Reading a nanobody interface with a bacterial glyoxalase

The starting design is a 120-residue nanobody that sits against a largely helical patch of a bacterial glyoxalase, touching it with all three binding loops, CDR1, CDR2 and CDR3.

Target sequence: MDIWEGIITFLGTKNLDKTDYFYNKILGLPLYKDQGKCKIYEVPDGGKLGFCTHISIVKQGKSPIITLLVEDVDRIYTKLTKVGFHPNPPKKKEQFNIYHFFMEDPNGYTLEIQKFID

Starting nanobody: EVQLVESGGGLVQPGGSLTLSCAASGSSMSFVRTAWYRQAPGKKRELVAEIKYTDSTNYMDSVKGRFTISRDNAKNSVYLQMNSLRAEDTAVYYCAAEEAITFDDEETHWGQGTLVTVSS

Predicted structure:
């Protein structure tokens, strides 16, 4: 029996409706719970990601990084450019054996879309 | 169900201005794309201006510098400010909004149209 049953990472947002549309409708993450001031999304085989209006947005340098893992990185890139984002194209980074790109989410957090090649 | 209601059309002299508005009901969410189209008698419907989820905008060449599309998410509305109107701008103007349903599925909603007549 595992002691821990899961993990949720909570981040702040100033616009919960815009954040919800981005993660749920555009990116397709299922809504796990709606707590009014917070919405929590399920990341399959990962923890959960929550956004709350009562938490300040805090980012400094490259932190935090939200990394979403997906088999088809190019499909996600194409969707995001269609809705008006302009991330740099995905590329292979041999040091970590990954195929990925970065962008900012609607809150200004660093979002990474990534596949492990191995 | 999402419904779009256009308003602000009318008769205006050349060089005049009008503001069209498109109010959405049935959802308070941003659309992935909202656009204004127009159709003059005997012509194909043509894209006039669009605004995307990120607020990126595009305009047809003949309206650049004269028309401005904007969005007010609090009012669930999109606007088309039309300045320096010309007779060639006479058309029925339609609002269209693309709603993301799932990652793979989108639905386009259309308004009923509002008539703009530019005439001396």
């Amino acid at each position: 029996m595992d002691i821990w049953e899961g993990i949720i990472t909570f981040l702040g947002t100033k616009n919960l409706d815009k954040t919800d549309y981005f993660y749920n409708k555009i990116l397709g993450l299922p809504l796990y719970k709606d707590q009014g001031k917070c919405k929590i999304y399920e990341v399959p085989d990962g923890g959960k990601l929550g956004f709350c209006t009562h938490i300040s947005i805090v980012k400094q340098g490259k932190s935090p990084i939200i990394t979403l893992l997906v088999e088809d990185v190019d499909r996600i890139y194409t969707k995001l450019t269609k809705v008006g984002f302009h991330p740099n194209p995905p590329k292979k980074k041999e040091q970590f054996n990954i195929y990925h790109f970065f962008m900012e989410d609607p809150n200004g957090y660093t979002l990474e879309i990534q596949k492990f090649i191995d | 169900e999402v419904q779009l209601v256009e308003s602000g059309g009318g008769l205006v002299q050349p060089g005049g201005s009008l503001t069209l508005s498109c109010a959405a009901s049935g959802s308070s969410m941003s659309f992935v794309r909202t656009a204004w189209y127009r159709q003059a008698p005997g012509k194909k419907r043509e894209l006039v201006a669009e605004i995307k989820y990120t607020d990126s905008t595009n305009y047809m060449d003949s309206v650049k510098g004269r028309f401005t599309i904007s969005r007010d998410n609090a009012k669930n509305s999109v606007y088309l400010q039309m300045n320096s109107l010309r007779a060639e701008d006479t058309a029925v103007y339609y609002c269209a909004a693309e709603e993301a349903i799932t990652f793979d599925d989108e639905e386009t909603h259309w308004g009923q149209g509002t008539l703009v007549t530019v005439s001396s």

All structures here are predicted, and the outcomes come from scoring their interfaces, not from measurement. Residues are numbered sequentially along each chain rather than by an antibody scheme.

In CDR1, Ser30 and Val32 meet target Tyr21. In CDR2, Tyr53 nestles among target Lys18, Tyr21, Phe22, Ile26, Phe85 and Pro106. In CDR3, Phe103 rests against target Leu27, Arg75, Ile76 and Lys79, while binder Asp104 and Glu106 form salt bridges with target Arg75 and Lys79, respectively. Each mutant is compared with the parent sequence, meaning the best design so far, and only improvements are carried forward.

Q: What does T102N, a polar exchange in CDR3, do?

A: Predicted affinity stays about level. Threonine and asparagine both merely graze target Lys25 and Lys79, so little changes at the interface.

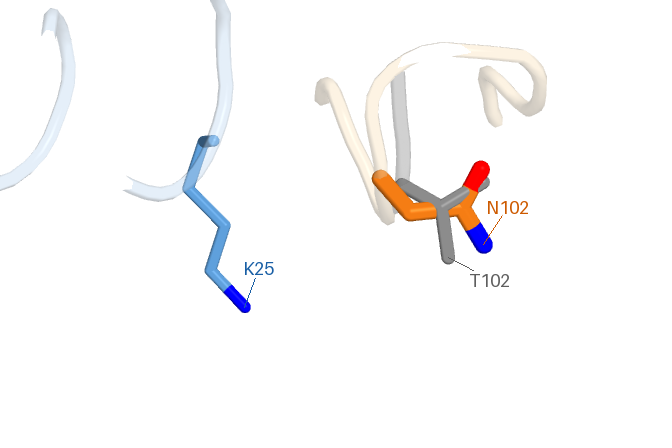
T102N beside target Lys25, with the old side chain in gray, the new one in orange and the target in blue. Throughout, dashed lines are the polar contacts of just the one model drawn; some don't hold up in repeat predictions, and the text doesn't count them.

Q: How does Y53N fare in CDR2?

A: It scores far below the parent sequence. Tyrosine fills a largely hydrophobic site and hydrogen-bonds to the backbone of target Lys18, whereas the mutant cannot be placed reliably. Asparagine is probably too small and polar to replace the ring.

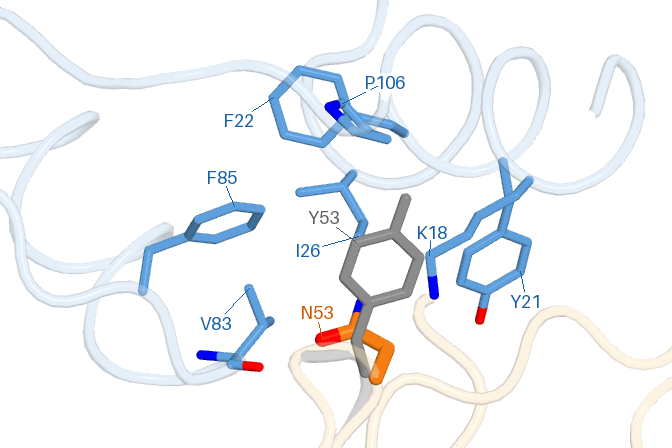
Y53N laid onto the earlier design's pose, among target residues including Tyr21, Phe22 and Phe85.

Q: What if S56E puts an acid in CDR2?

A: Predicted affinity rises, and S56E joins the parent sequence. Serine has no lasting contact, but glutamate hydrogen-bonds to target His86, presumably thanks to its longer reach.

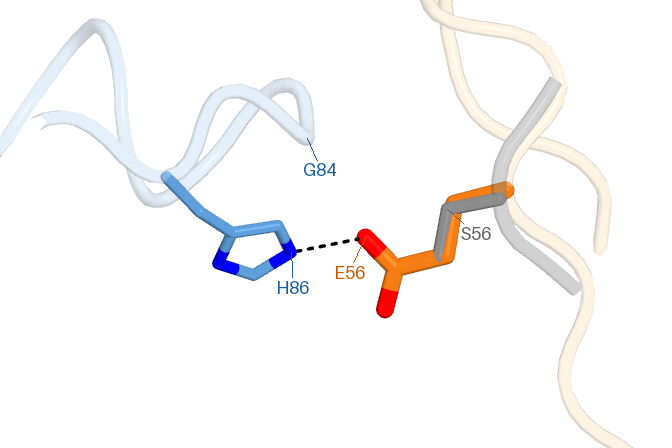
S56E with target Gly84 and His86.

Q: What follows when E99I makes a CDR3 position hydrophobic?

A: This is a predicted gain, and it is kept. Either side chain only brushes target Tyr21, but CDR1 contacts shift. Binder Phe31 settles against target Asp17, Lys18 and Tyr21, while binder Ser30 leaves target Tyr21 and binder Val32 leaves target Ile26 and Val83. The benefit may therefore be indirect.

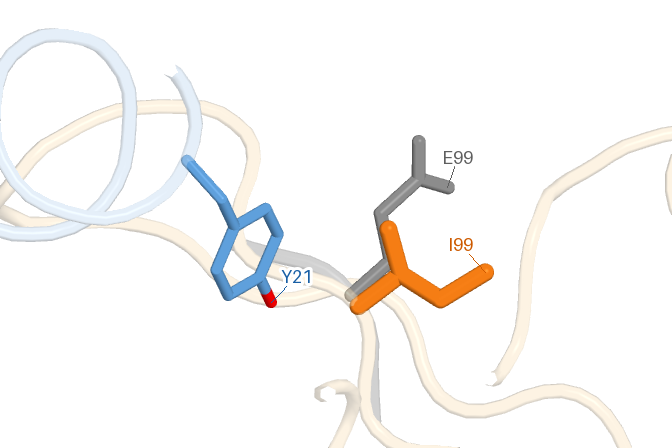
E99I next to target Tyr21.

Q: Does S30D in CDR1 make a difference?

A: The mutant scores about the same and is set aside. Neither serine nor aspartate holds a contact with the target. Binder Lys52 gains a hydrogen bond to the backbone of target Lys82, without evident benefit.

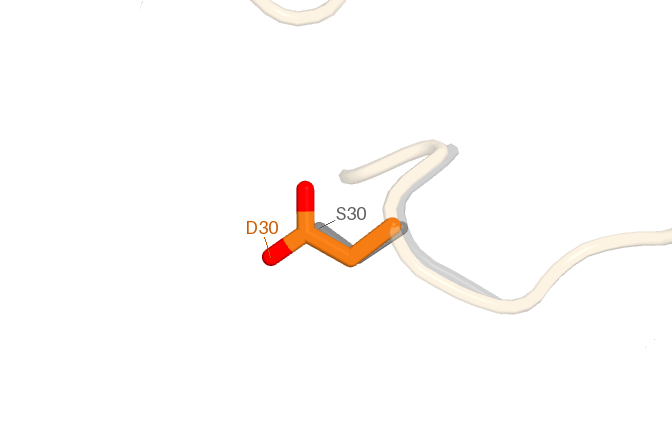
S30D, with no target residue close enough to draw.

Q: How does the design respond to A100D in CDR3?

A: Predicted affinity falls sharply. Alanine lies against target Tyr21 and Lys25, bonding to that tyrosine through its backbone. Aspartate still hydrogen-bonds to the tyrosine and adds a salt bridge to target Lys79, so the contacts alone do not explain the loss. Stripping water from a charge so near the backbone may cost more than the bridge returns.

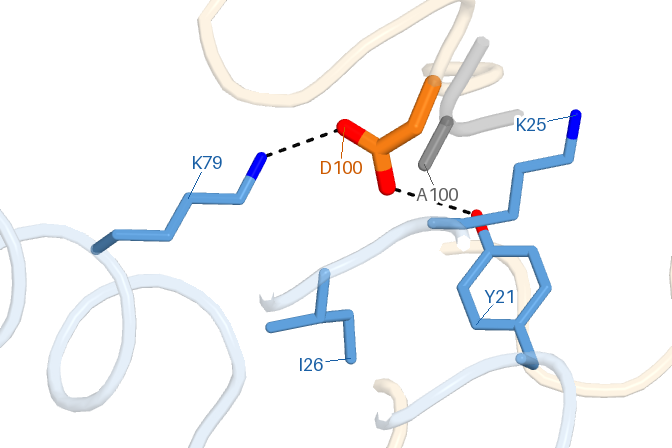
A100D among target Tyr21, Lys25, Ile26 and Lys79.

Q: What happens with Y53I, which trades the CDR2 ring for a branched side chain?

A: By the model, this mutant is far less likely to bind. Tyrosine's broad contact gives way to an uncertain pose, suggesting that hydrophobicity without the ring's shape or hydroxyl is not enough.

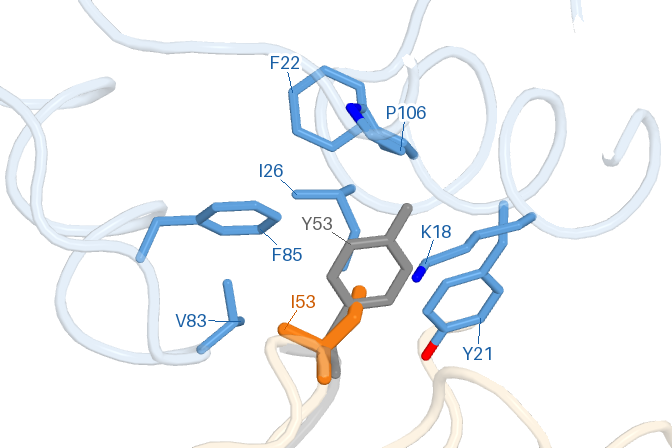
Y53I with target residues including Tyr21, Phe22, Ile26 and Phe85.

Q: And K52W, one position earlier in CDR2?

A: The predicted loss is large. Lysine touches target Val83, and tryptophan reaches Gly84 too. However, binder Thr54 loses its hydrogen bond to that glycine's backbone, and binder Phe31 leaves target Asp17 and Lys18. The bulky ring may unsettle both loops, outweighing a new salt bridge from binder Asp55 to target Lys18.

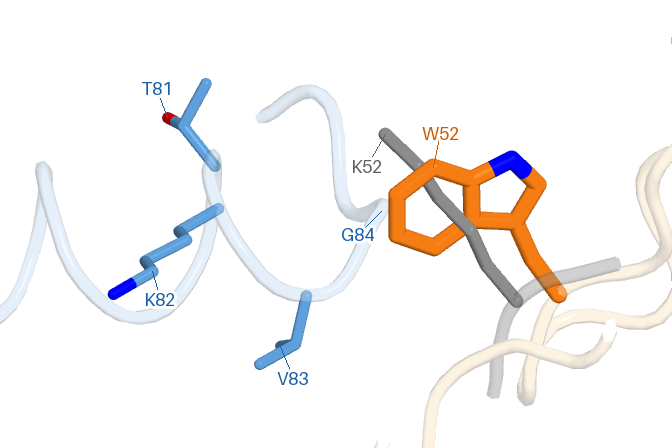
K52W beside target Thr81, Lys82, Val83 and Gly84.

Q: How does T102N fare in a parent sequence carrying S56E+E99I?

A: This time it scores above the parent sequence and is retained. Position 102 still only skims target Lys25 and Lys79, while binder Lys52 gains a hydrogen bond to the backbone of target Lys82. That bond also appears with the neutral S30D, so it is an incomplete explanation. A substitution's effect can evidently depend on its background.

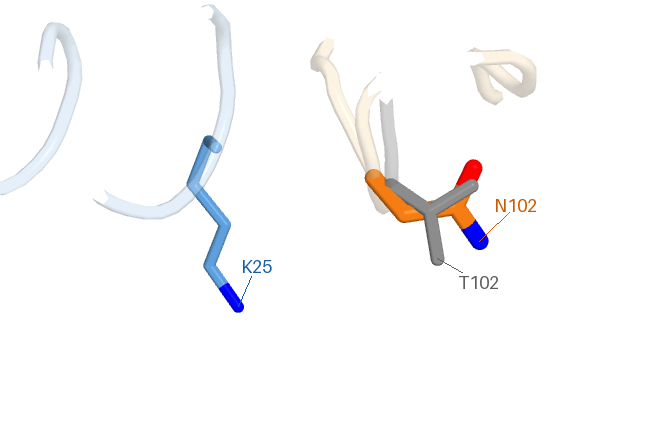
T102N near target Lys25.

Q: What comes of reversing a CDR3 charge with D104K?

A: The mutant is far inferior by the score. The salt bridge to target Arg75 disappears, and lysine hardly meets the arginine, probably because like charges repel. Binder Val32 and Ala100 also lose interactions with target Tyr21.

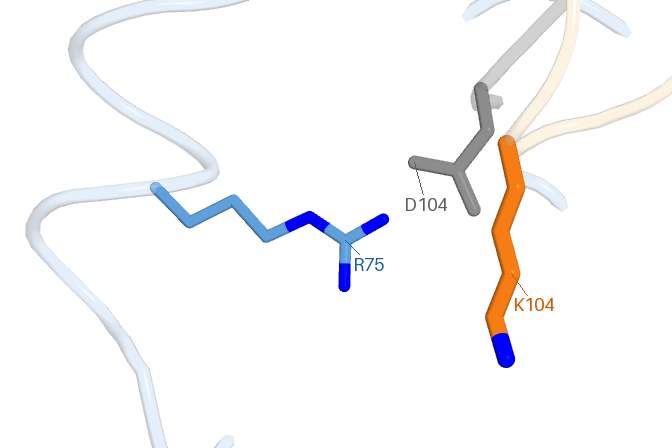
D104K with target Arg75.

Q: What does F103Y do by adding a hydroxyl in CDR3?

A: Predicted affinity falls steeply. Phenylalanine contacts target Leu27, Arg75, Ile76 and Lys79, whereas tyrosine lies against target Leu27 and Gly28 and loses a backbone hydrogen bond with target Lys25. The site seems unable to accommodate the hydroxyl without displacing the ring.

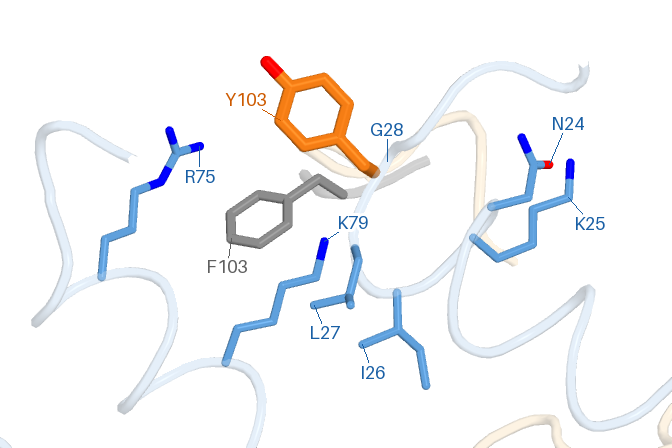
F103Y with target residues including Leu27, Gly28, Arg75 and Lys79.

Q: Where does E106T, in CDR3, rank?

A: It roughly ties with the parent sequence, which stays unchanged. Glutamate forms salt bridges with target Lys79 and Lys82, while threonine makes no stable contact. Those bridges apparently contribute little net benefit, as is common near solvent.

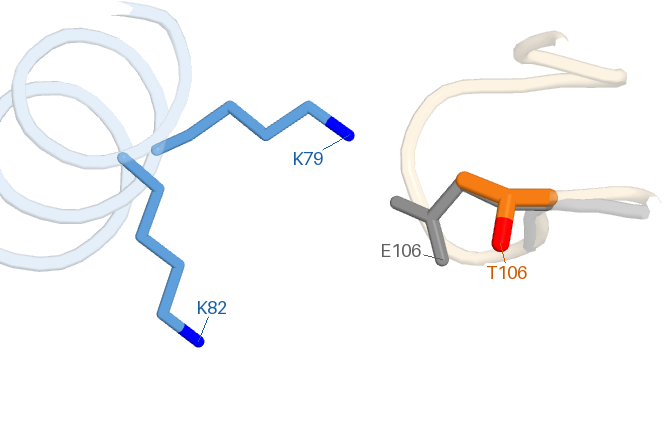
E106T near target Lys79 and Lys82.

Q: What is the effect of an acid in CDR2 through Y53E?

A: It scores below the parent sequence. Glutamate touches only target Val83, giving up tyrosine's broad packing and its bond to target Lys18. A flexible, charged chain probably suits this hydrophobic site poorly.

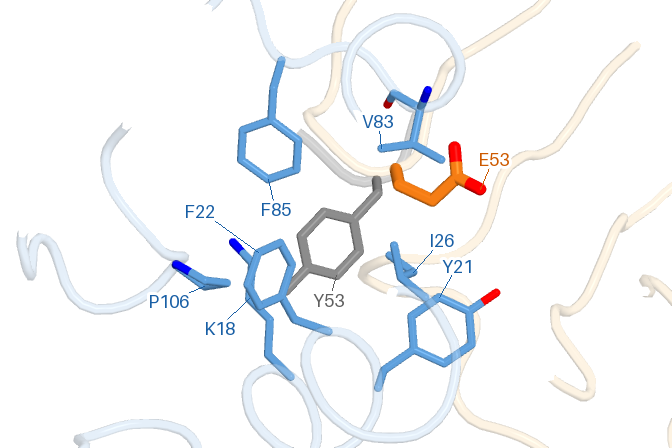
Y53E with target residues including Lys18, Phe22 and Val83.

Q: How about F103W, a larger aromatic in CDR3?

A: The result is a large predicted loss. Tryptophan keeps target Arg75 and Lys79 and reaches Gly28, but loses target Leu27, Ile76 and the backbone bond with Lys25. As with tyrosine, binder Ala100 parts from target Tyr21, suggesting that extra bulk shifts the loop.

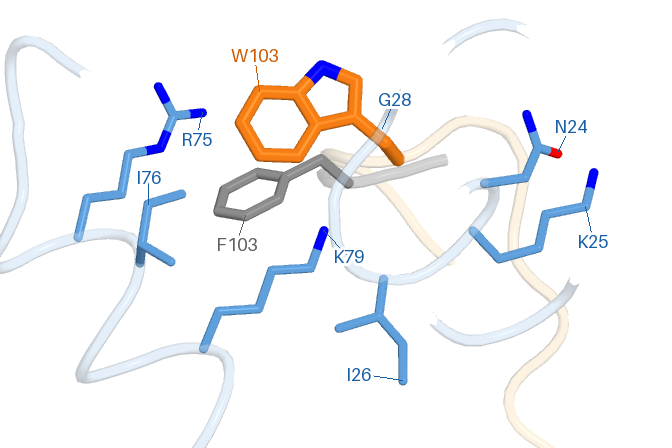
F103W with target residues including Gly28, Arg75, Ile76 and Lys79.

Q: What does a neutral amide do in CDR2, with Y53Q?

A: Predicted affinity falls a long way. Like glutamate, glutamine trades tyrosine's contacts for target Val83 alone. Since it is uncharged, loss of the tyrosine ring is the likelier common cause at this position.

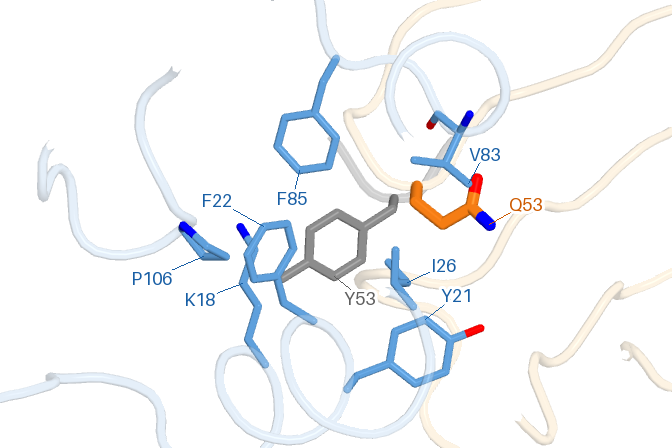
Y53Q with target residues including Tyr21, Val83 and Phe85.

Q: What if A100Q lengthens a CDR3 side chain?

A: The score hardly moves, and alanine stays. Glutamine preserves the contacts with target Tyr21 and Lys25, touches target Ile26 and hydrogen-bonds to target Lys79. There appears to be room here, which points to charge rather than size as aspartate's problem.

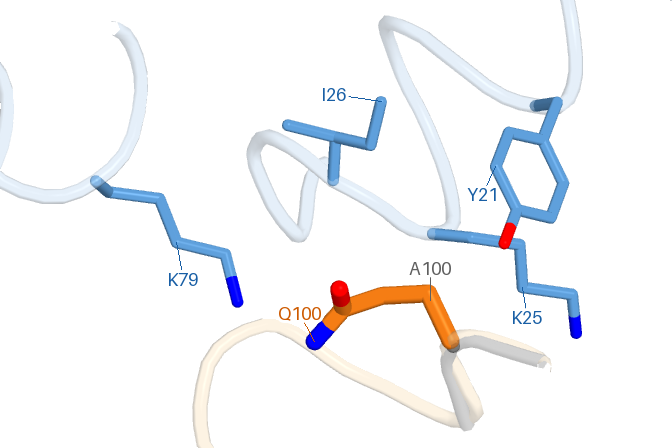
A100Q among target Tyr21, Lys25, Ile26 and Lys79.

Q: How does E106W, an aromatic in place of a CDR3 acid, compare?

A: It scores far below the parent sequence. Tryptophan replaces the salt bridges with packing against target Ile26 and Lys79. Meanwhile, binder Ala100 loses target Tyr21, and binder Phe103 loses its backbone bond with target Lys25. Since threonine drops the same bridges harmlessly, loop distortion is the more plausible cause.

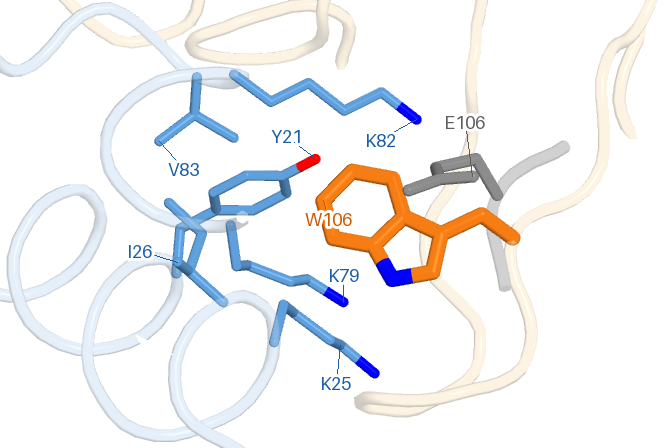
E106W with target residues including Ile26, Lys79 and Lys82.

The best design of the series carries S56E+E99I+T102N. It scores far above the start, and its interface is predicted with confidence.

Final nanobody: EVQLVESGGGLVQPGGSLTLSCAASGSSMSFVRTAWYRQAPGKKRELVAEIKYTDETNYMDSVKGRFTISRDNAKNSVYLQMNSLRAEDTAVYYCAAEIAINFDDEETHWGQGTLVTVSS

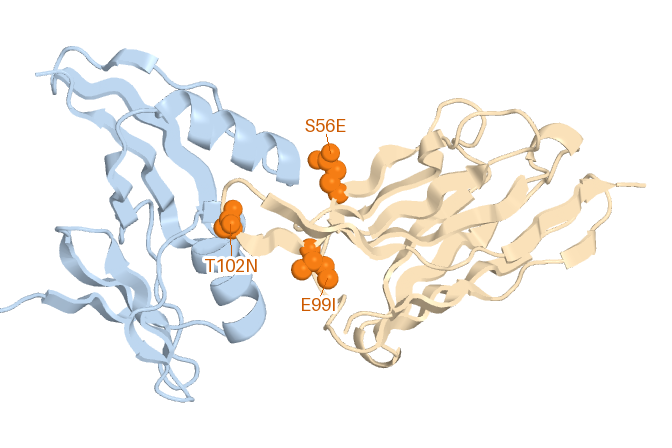
The whole final complex, with the target in pale blue, the binder in pale orange and the side chains of S56E+E99I+T102N as orange spheres.

For this target, the predictions favor two aromatic anchors on the binder: tyrosine at 53, for the site around target Phe22 and Phe85, and phenylalanine at 103, against target Leu27 and Ile76. Around them, they favor aspartate at binder position 104 facing target Arg75, and glutamate at 56 reaching target His86. Binder Phe31, Val32 and Ala100 gather around target Tyr21, while binder Lys52 and Thr54 hydrogen-bond to the target backbone. Binder Ile99 and Asn102 seem to help indirectly, the latter only in the S56E+E99I background.

By the model, binder position 100 accepts uncharged alanine or glutamine, and 106 accepts glutamate or threonine. The changes to avoid are replacing Tyr53, enlarging Phe103, placing aspartate at 100 or lysine at 104, and introducing tryptophan at 52 or 106, where new contacts come at the expense of existing ones.